Designing a minibinder for a cyanobacterial DUF6883 protein

The target is a DUF6883 domain-containing protein from Cyanobacteriota.

Target sequence: MLPHADHAIVDEAKICDYLLSDTHPVGRFKARVFRSLGYTVESWTRLRDDLLHHGQTGTVQRIEMSAYGMKVVISATLKGPNGSARPFRTVWLIPDHSNQPRLVTAFPE

Starting binder: MRELEDYYFLSREERGELFREVLRAIRRRRGRFTERDFAEMIARLFEKHPKAVEPEMREEELEFLRRLFRAALREYRRRGR

However plausible they look, all the structures and binding effects below are computed predictions, not measurements.

Mutant 1. Is the binder with D6K and M57Y predicted to hold the target more tightly than the starting design? Result: No, about as tightly. Neither version settles into a reliable binding pose, so contacts cannot tell us what the loop charge reversal or the new ring in helix 3 does. The starting design remains the current lead.

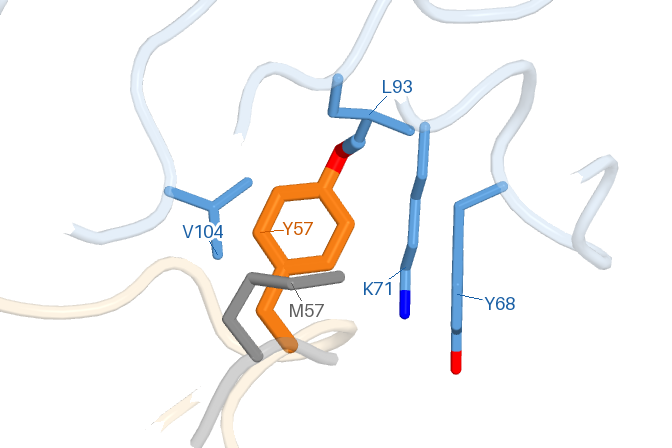
Binder substitution M57Y, with the old side chain in gray, the new one in orange, and target residues Y68, K71, L93 and V104 in blue. The close-ups each come from a single predicted structure, whose polar contacts are dashed; some don't hold up in repeat predictions, and the text doesn't count them.

Mutant 2. Assume F9E is introduced. Is binding predicted to drop? Result: No, it is predicted to rise sharply. The binder now takes a definite pose, in which this loop glutamate forms a salt bridge with target K30 and rests against target F107. Phenylalanine cannot pair with a lysine this way, so the charge probably helps anchor the binder. F9E is carried forward.

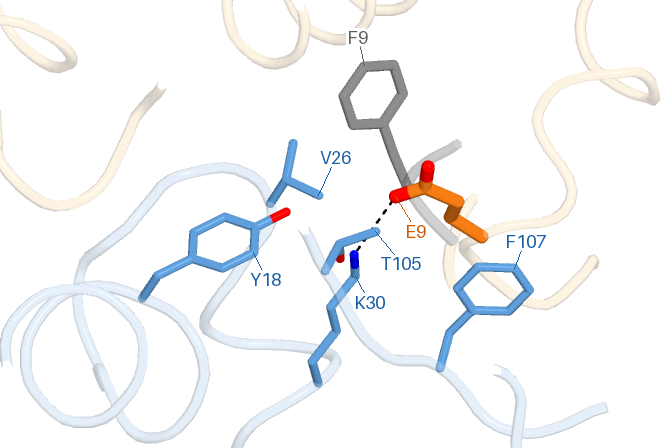
F9E near target Y18, V26, K30, T105 and F107.

Mutant 3. Do E17W and E59W sacrifice binding strength? Result: Yes, a great deal of predicted strength is lost. In the current lead, binder E17 in helix 1 lies against target F29 and pairs with R32, while binder E59 in helix 3 hydrogen-bonds to target Y68. With bulky, uncharged tryptophans in their place, no dependable pose remains. Either substitution could be responsible.

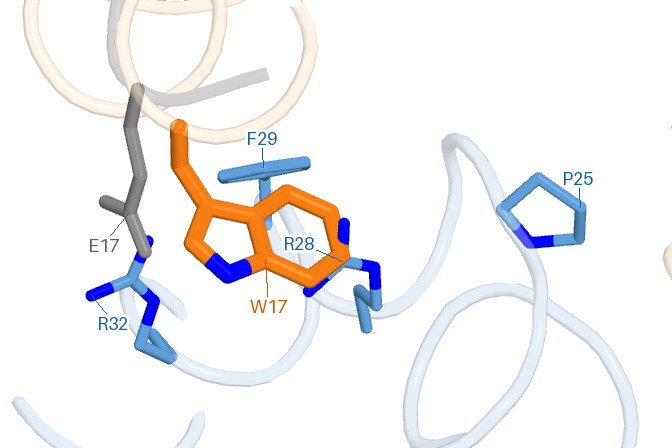
E17W, overlaid on the earlier pose, with target P25, R28, F29 and R32.

Mutant 4. How should the mutant with L18Q and E56Y rank against the current lead? Result: Far below it in predicted binding. Binder L18 in helix 1 meets target F29, and binder E56 in helix 3 hydrogen-bonds to target S66, touches Y68 and pairs with K71. The mutant cannot be placed reliably, perhaps because it gives up both a hydrophobic contact and a charge pair.

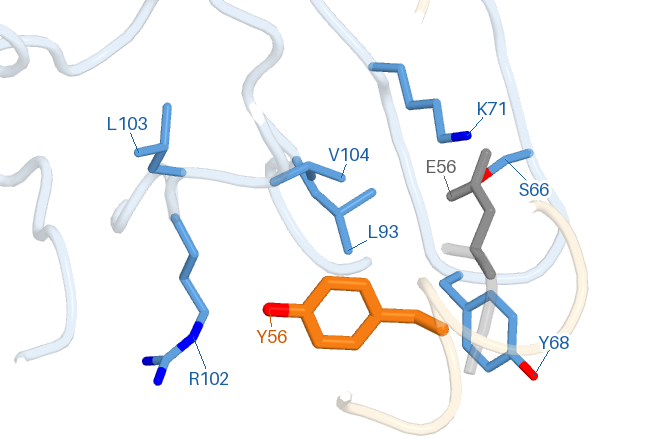
E56Y among target S66, Y68, K71 and L93.

Mutant 5. Might the E61N mutant be expected to bind more poorly? Result: Yes, much poorer binding is expected. From helix 3, binder E61 hydrogen-bonds to target Y18 and nestles against Y18 and V26. Asparagine, shorter and neutral, leaves the pose uncertain, which suggests that polarity alone is not enough here.

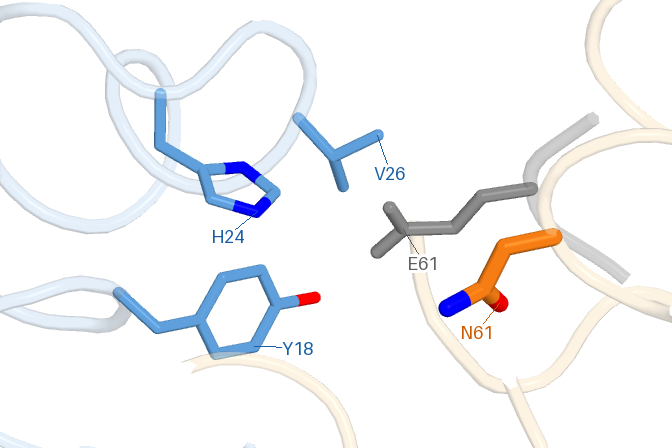
E61N beside target Y18, H24 and V26.

Mutant 6. Is combining A52T with P55I harmful or helpful? Result: Very harmful, the prediction suggests. Binder loop residue A52 sits against target D17 and makes a backbone hydrogen bond to target K14, while binder P55 meets target Y68. The mutant has no trustworthy pose. Branched side chains may crowd or reshape the entrance to helix 3, though their effects cannot be separated.

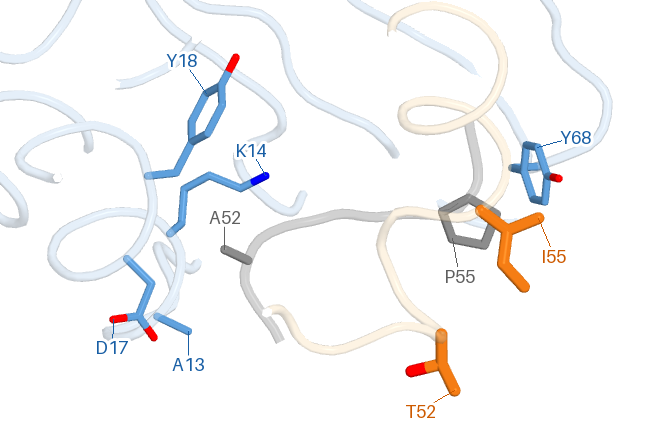
A52T and P55I, overlaid on the earlier pose, with target K14, D17 and Y68.

Mutant 7. With E14D and F46Y, is the binder predicted to hold on more tightly than the current lead? Result: Yes, more tightly. Binder position 14 in helix 1 keeps its contact with target F29. In helix 2, the phenylalanine touches target H24, whereas the tyrosine reaches P25 too. That wider coverage may help, but neither substitution is tested alone, and contacts with target R62, S66 and Y68 are lost elsewhere. Both substitutions are kept.

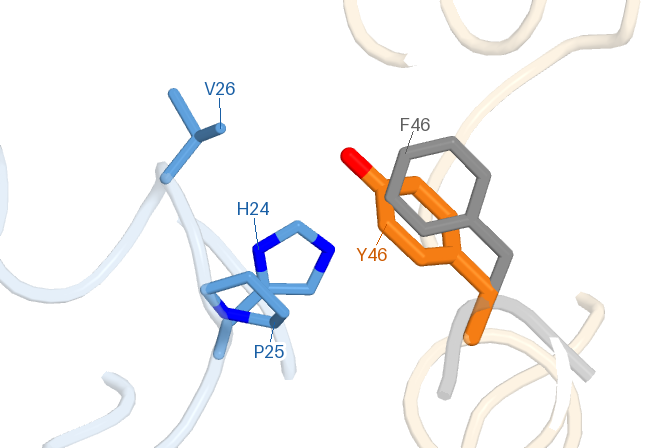
F46Y next to target H24, P25 and V26.

Mutant 8. Assume E56I and E59I are introduced. Is binding predicted to drop? Result: Yes, it is predicted to fall. Binder E56 gives up its salt bridge to target K71 and its packing against Y68; binder E59 has no consistent partner in the current lead. Both isoleucines merely graze Y68, apparently offering little in return. Binder H49 also loses its hydrogen bond to target D17.

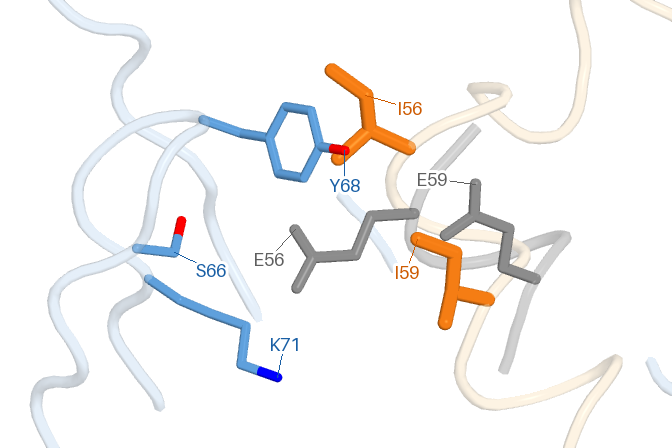
E56I and E59I near target S66, Y68 and K71.

Mutant 9. Does E61D sacrifice binding strength? Result: Yes, predicted strength is sacrificed. Aspartate keeps the charge but is one carbon shorter. It loses the hydrogen bond to target Y18 and only brushes Y18 and V26. Taken with E61N, this suggests that the position needs glutamate's reach.

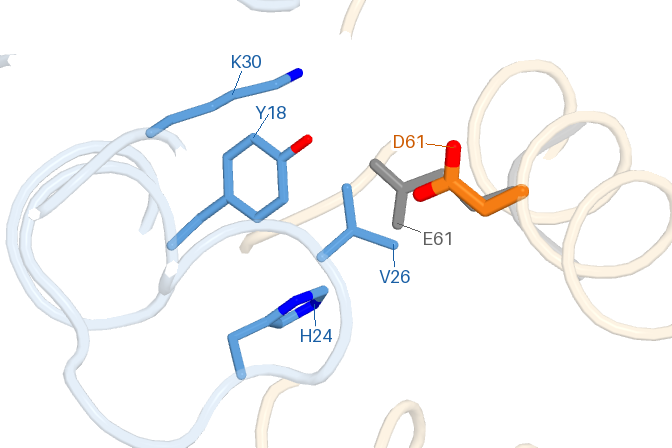
E61D with target Y18, H24, V26 and K30.

Mutant 10. Where should the mutant with D14V and E21D rank against the current lead? Result: Far below it in modelled binding. In helix 1, binder D14 touches target F29, and binder E21 forms a salt bridge with target R28. Removing one acid and shortening the other leaves no clear pose, possibly by weakening the match to this arginine-bearing target helix.

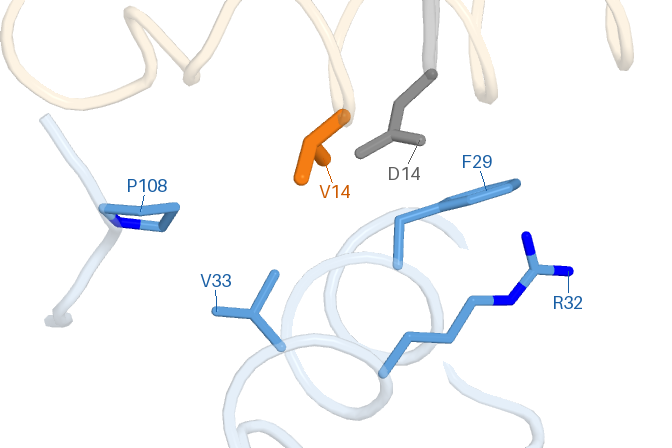
D14V near target F29, R32, V33 and P108.

Mutant 11. Might a binder with E9L and E61Y be expected to bind more poorly? Result: Yes, far poorer binding is expected. Binder position 9 trades its salt bridge with target K30 and its contact with F107 for a backbone hydrogen bond to K30. Binder Y61 finds no lasting partner, abandoning target Y18 and V26. Elsewhere, a contact with target L93 appears, while interactions with P25, D17 and K71 are lost.

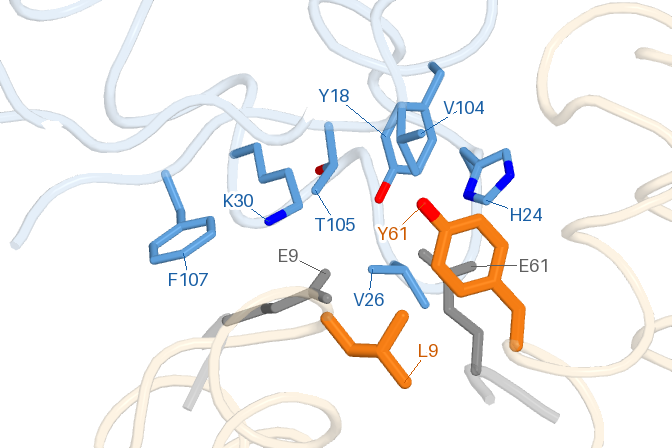
E9L and E61Y with target Y18, V26, K30 and F107.

Mutant 12. Is E61Y alone harmful or helpful? Result: Severely harmful, by prediction. The tyrosine again fails to replace glutamate's contacts with target Y18 and V26. Binder Y46 also leaves target H24 and P25, and binder H49 loses its hydrogen bond to target D17, although contacts form with target L93, R102 and T105. The ring may be too bulky here, and it could account for the previous result without E9L.

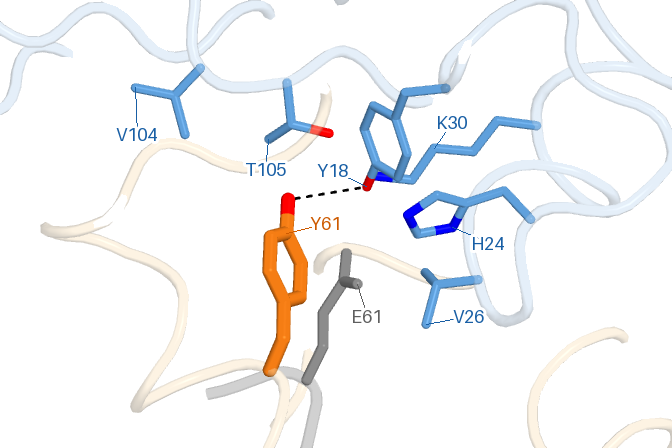
E61Y among target Y18, H24, V26 and K30.

Mutant 13. Is the mutant with L10D and L65I predicted to bind more tightly than the current lead? Result: No, far less tightly. Binder loop residue L10 lies against target V26, F29 and K30, and binder L65 in helix 3 also meets V26. The mutant lacks a convincing pose. Burying a charge on this largely hydrophobic patch is a likely cost, but the altered branching at position 65 may matter too.

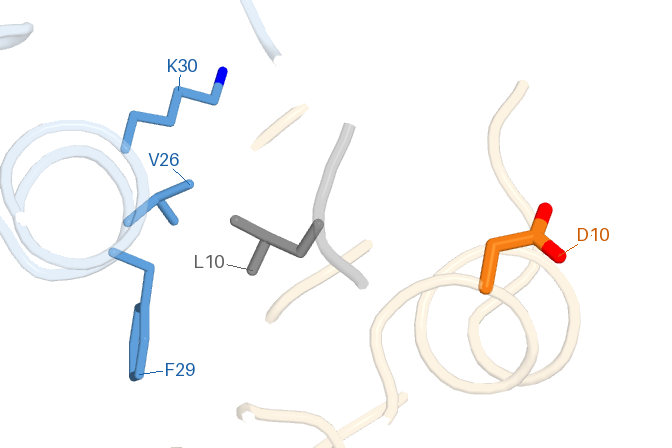
L10D, overlaid on the earlier pose, with target V26, F29 and K30.

Mutant 14. Assume Y46F and L65I are introduced. Is binding predicted to drop? Result: Yes, it is predicted to drop steeply. Yet binder F46 still touches target H24 and P25, and binder I65 still touches target V26. Binder H49 swaps its hydrogen bond to target D17 for contact with H24, and binder P55 regains target Y68. These modest shifts do not explain so large a loss.

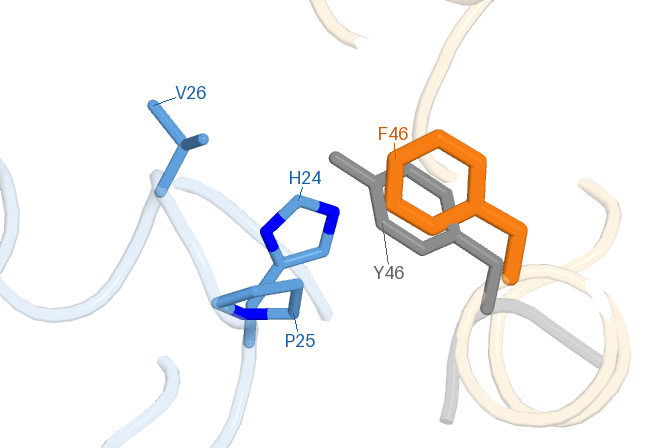
Y46F beside target H24, P25 and V26.

Mutant 15. Do E56L and E60H sacrifice binding strength? Result: No, predicted strength improves. Both helix 3 positions lose salt bridges to target K71, and binder H60 has no regular partner. Binder L56, however, keeps target Y68 and adds L93. Elsewhere, binder Y8 gains target F107, and binder E54 meets target V104 and escapes the like charge of target D11. Since isoleucine and tyrosine at position 56 appear in losing pairs, leucine's particular shape may suit this patch, though its effect is not isolated. Both substitutions join the current lead.

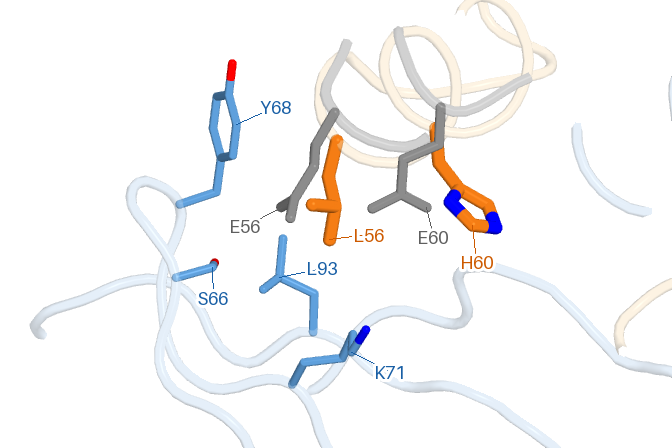
E56L and E60H near target S66, Y68, K71 and L93.

Mutant 16. How should the mutant with V53F and E61D rank against the current lead? Result: Far below it in computed binding. At binder loop position 53, phenylalanine keeps valine's contact with target Y18 and adds H24. But binder D61 loses Y18, retaining only target V26, and binder Y46 slips off target P25. E61D is already unfavorable alone, so it probably explains part of the loss.

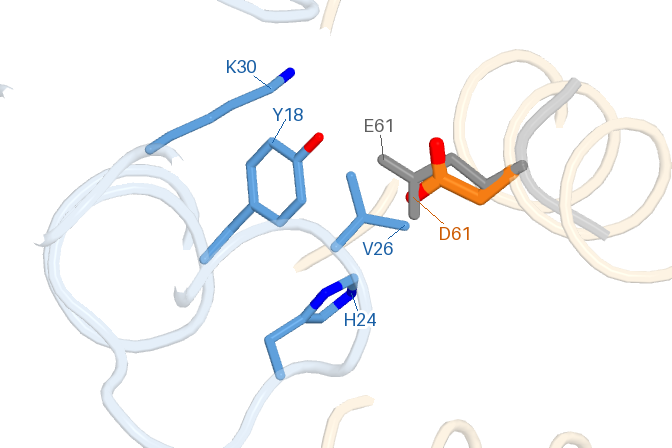
E61D beside target Y18, H24, V26 and K30.

Mutant 17. Is combining E54W with P55D harmful or helpful? Result: Very harmful, according to the prediction. Binder loop residue E54 pairs with target K14 and touches V104, while binder P55 rests on target Y68. The mutant has no settled pose, which could reflect the missing salt bridge, the loss of proline's rigid ring, or both.

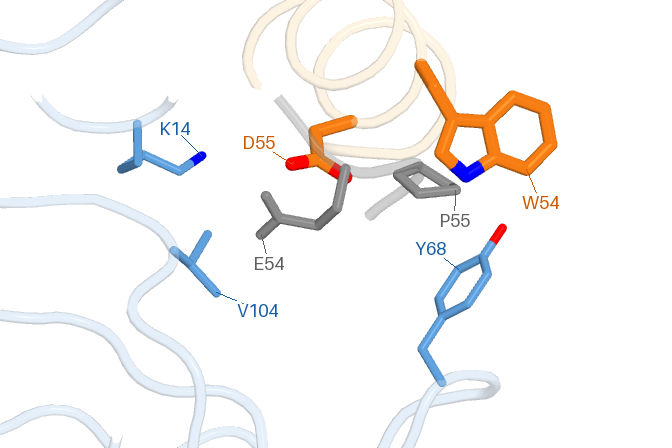
E54W and P55D, overlaid on the earlier pose, with target K14, Y68 and V104.

Mutant 18. Is the E17Y mutant predicted to bind more tightly than the current lead? Result: No, much less tightly. Binder E17 both leans on target F29 and forms a salt bridge with R32, and with tyrosine the pose becomes unreliable. As the mutant containing E17W also suggests, a neutral ring seems a poor replacement for this acid, even beside an aromatic target residue.

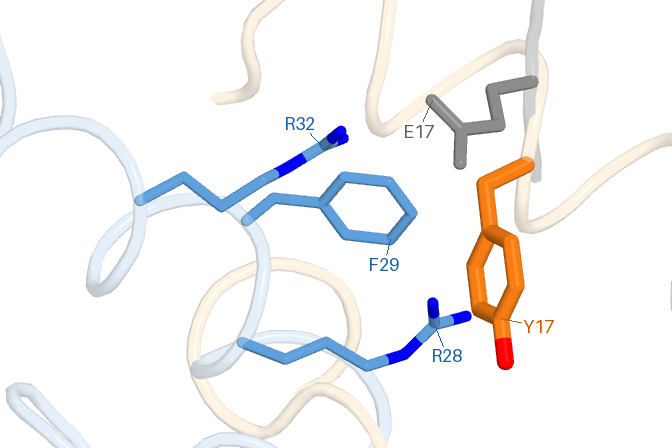
E17Y, overlaid on the earlier pose, with target R28, F29 and R32.

The best design overall is mutant 15, which carries F9E, E14D, F46Y, E56L and E60H. It has a confidently modelled interface and is predicted to bind far better than the start.

Final binder: MRELEDYYELSREDRGELFREVLRAIRRRRGRFTERDFAEMIARLYEKHPKAVEPLMREHELEFLRRLFRAALREYRRRGR

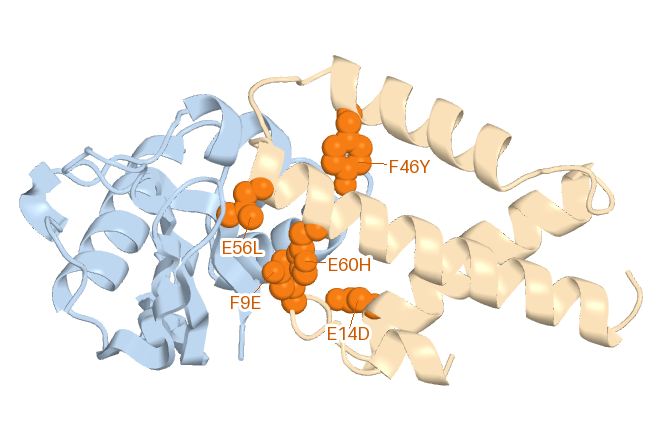
The final complex, with the target in pale blue, the binder in pale orange, and side chains that differ from the start as orange spheres.

The predictions favor a binder whose acids face the target's basic residues: E9 with target K30, D14 and E17 with target R32, E21 with target R28, and E54 with target K14. They also favor a full-length glutamate at binder position 61, hydrogen-bonded to target Y18. The evidence is clearest at positions 9, 17 and 61, each of which is changed on its own.

Around these polar anchors, the favored design has close nonpolar packing. Binder L10, L18 and L65 cover the target's V26 and F29 patch, binder Y46 lies over target H24 and P25, and binder P55 and L56 meet target Y68, with the leucine extending to L93. Binder A52 fits against target D17, and binder M57 against target Y18, V104 and T105. These preferences rest on paired substitutions and are less certain.

The predictions argue against shortening E61 or replacing E17 or E61 with an aromatic ring. More tentatively, they disfavor polar residues at binder positions 10 and 18, isoleucine at 65, and replacing the proline at 55.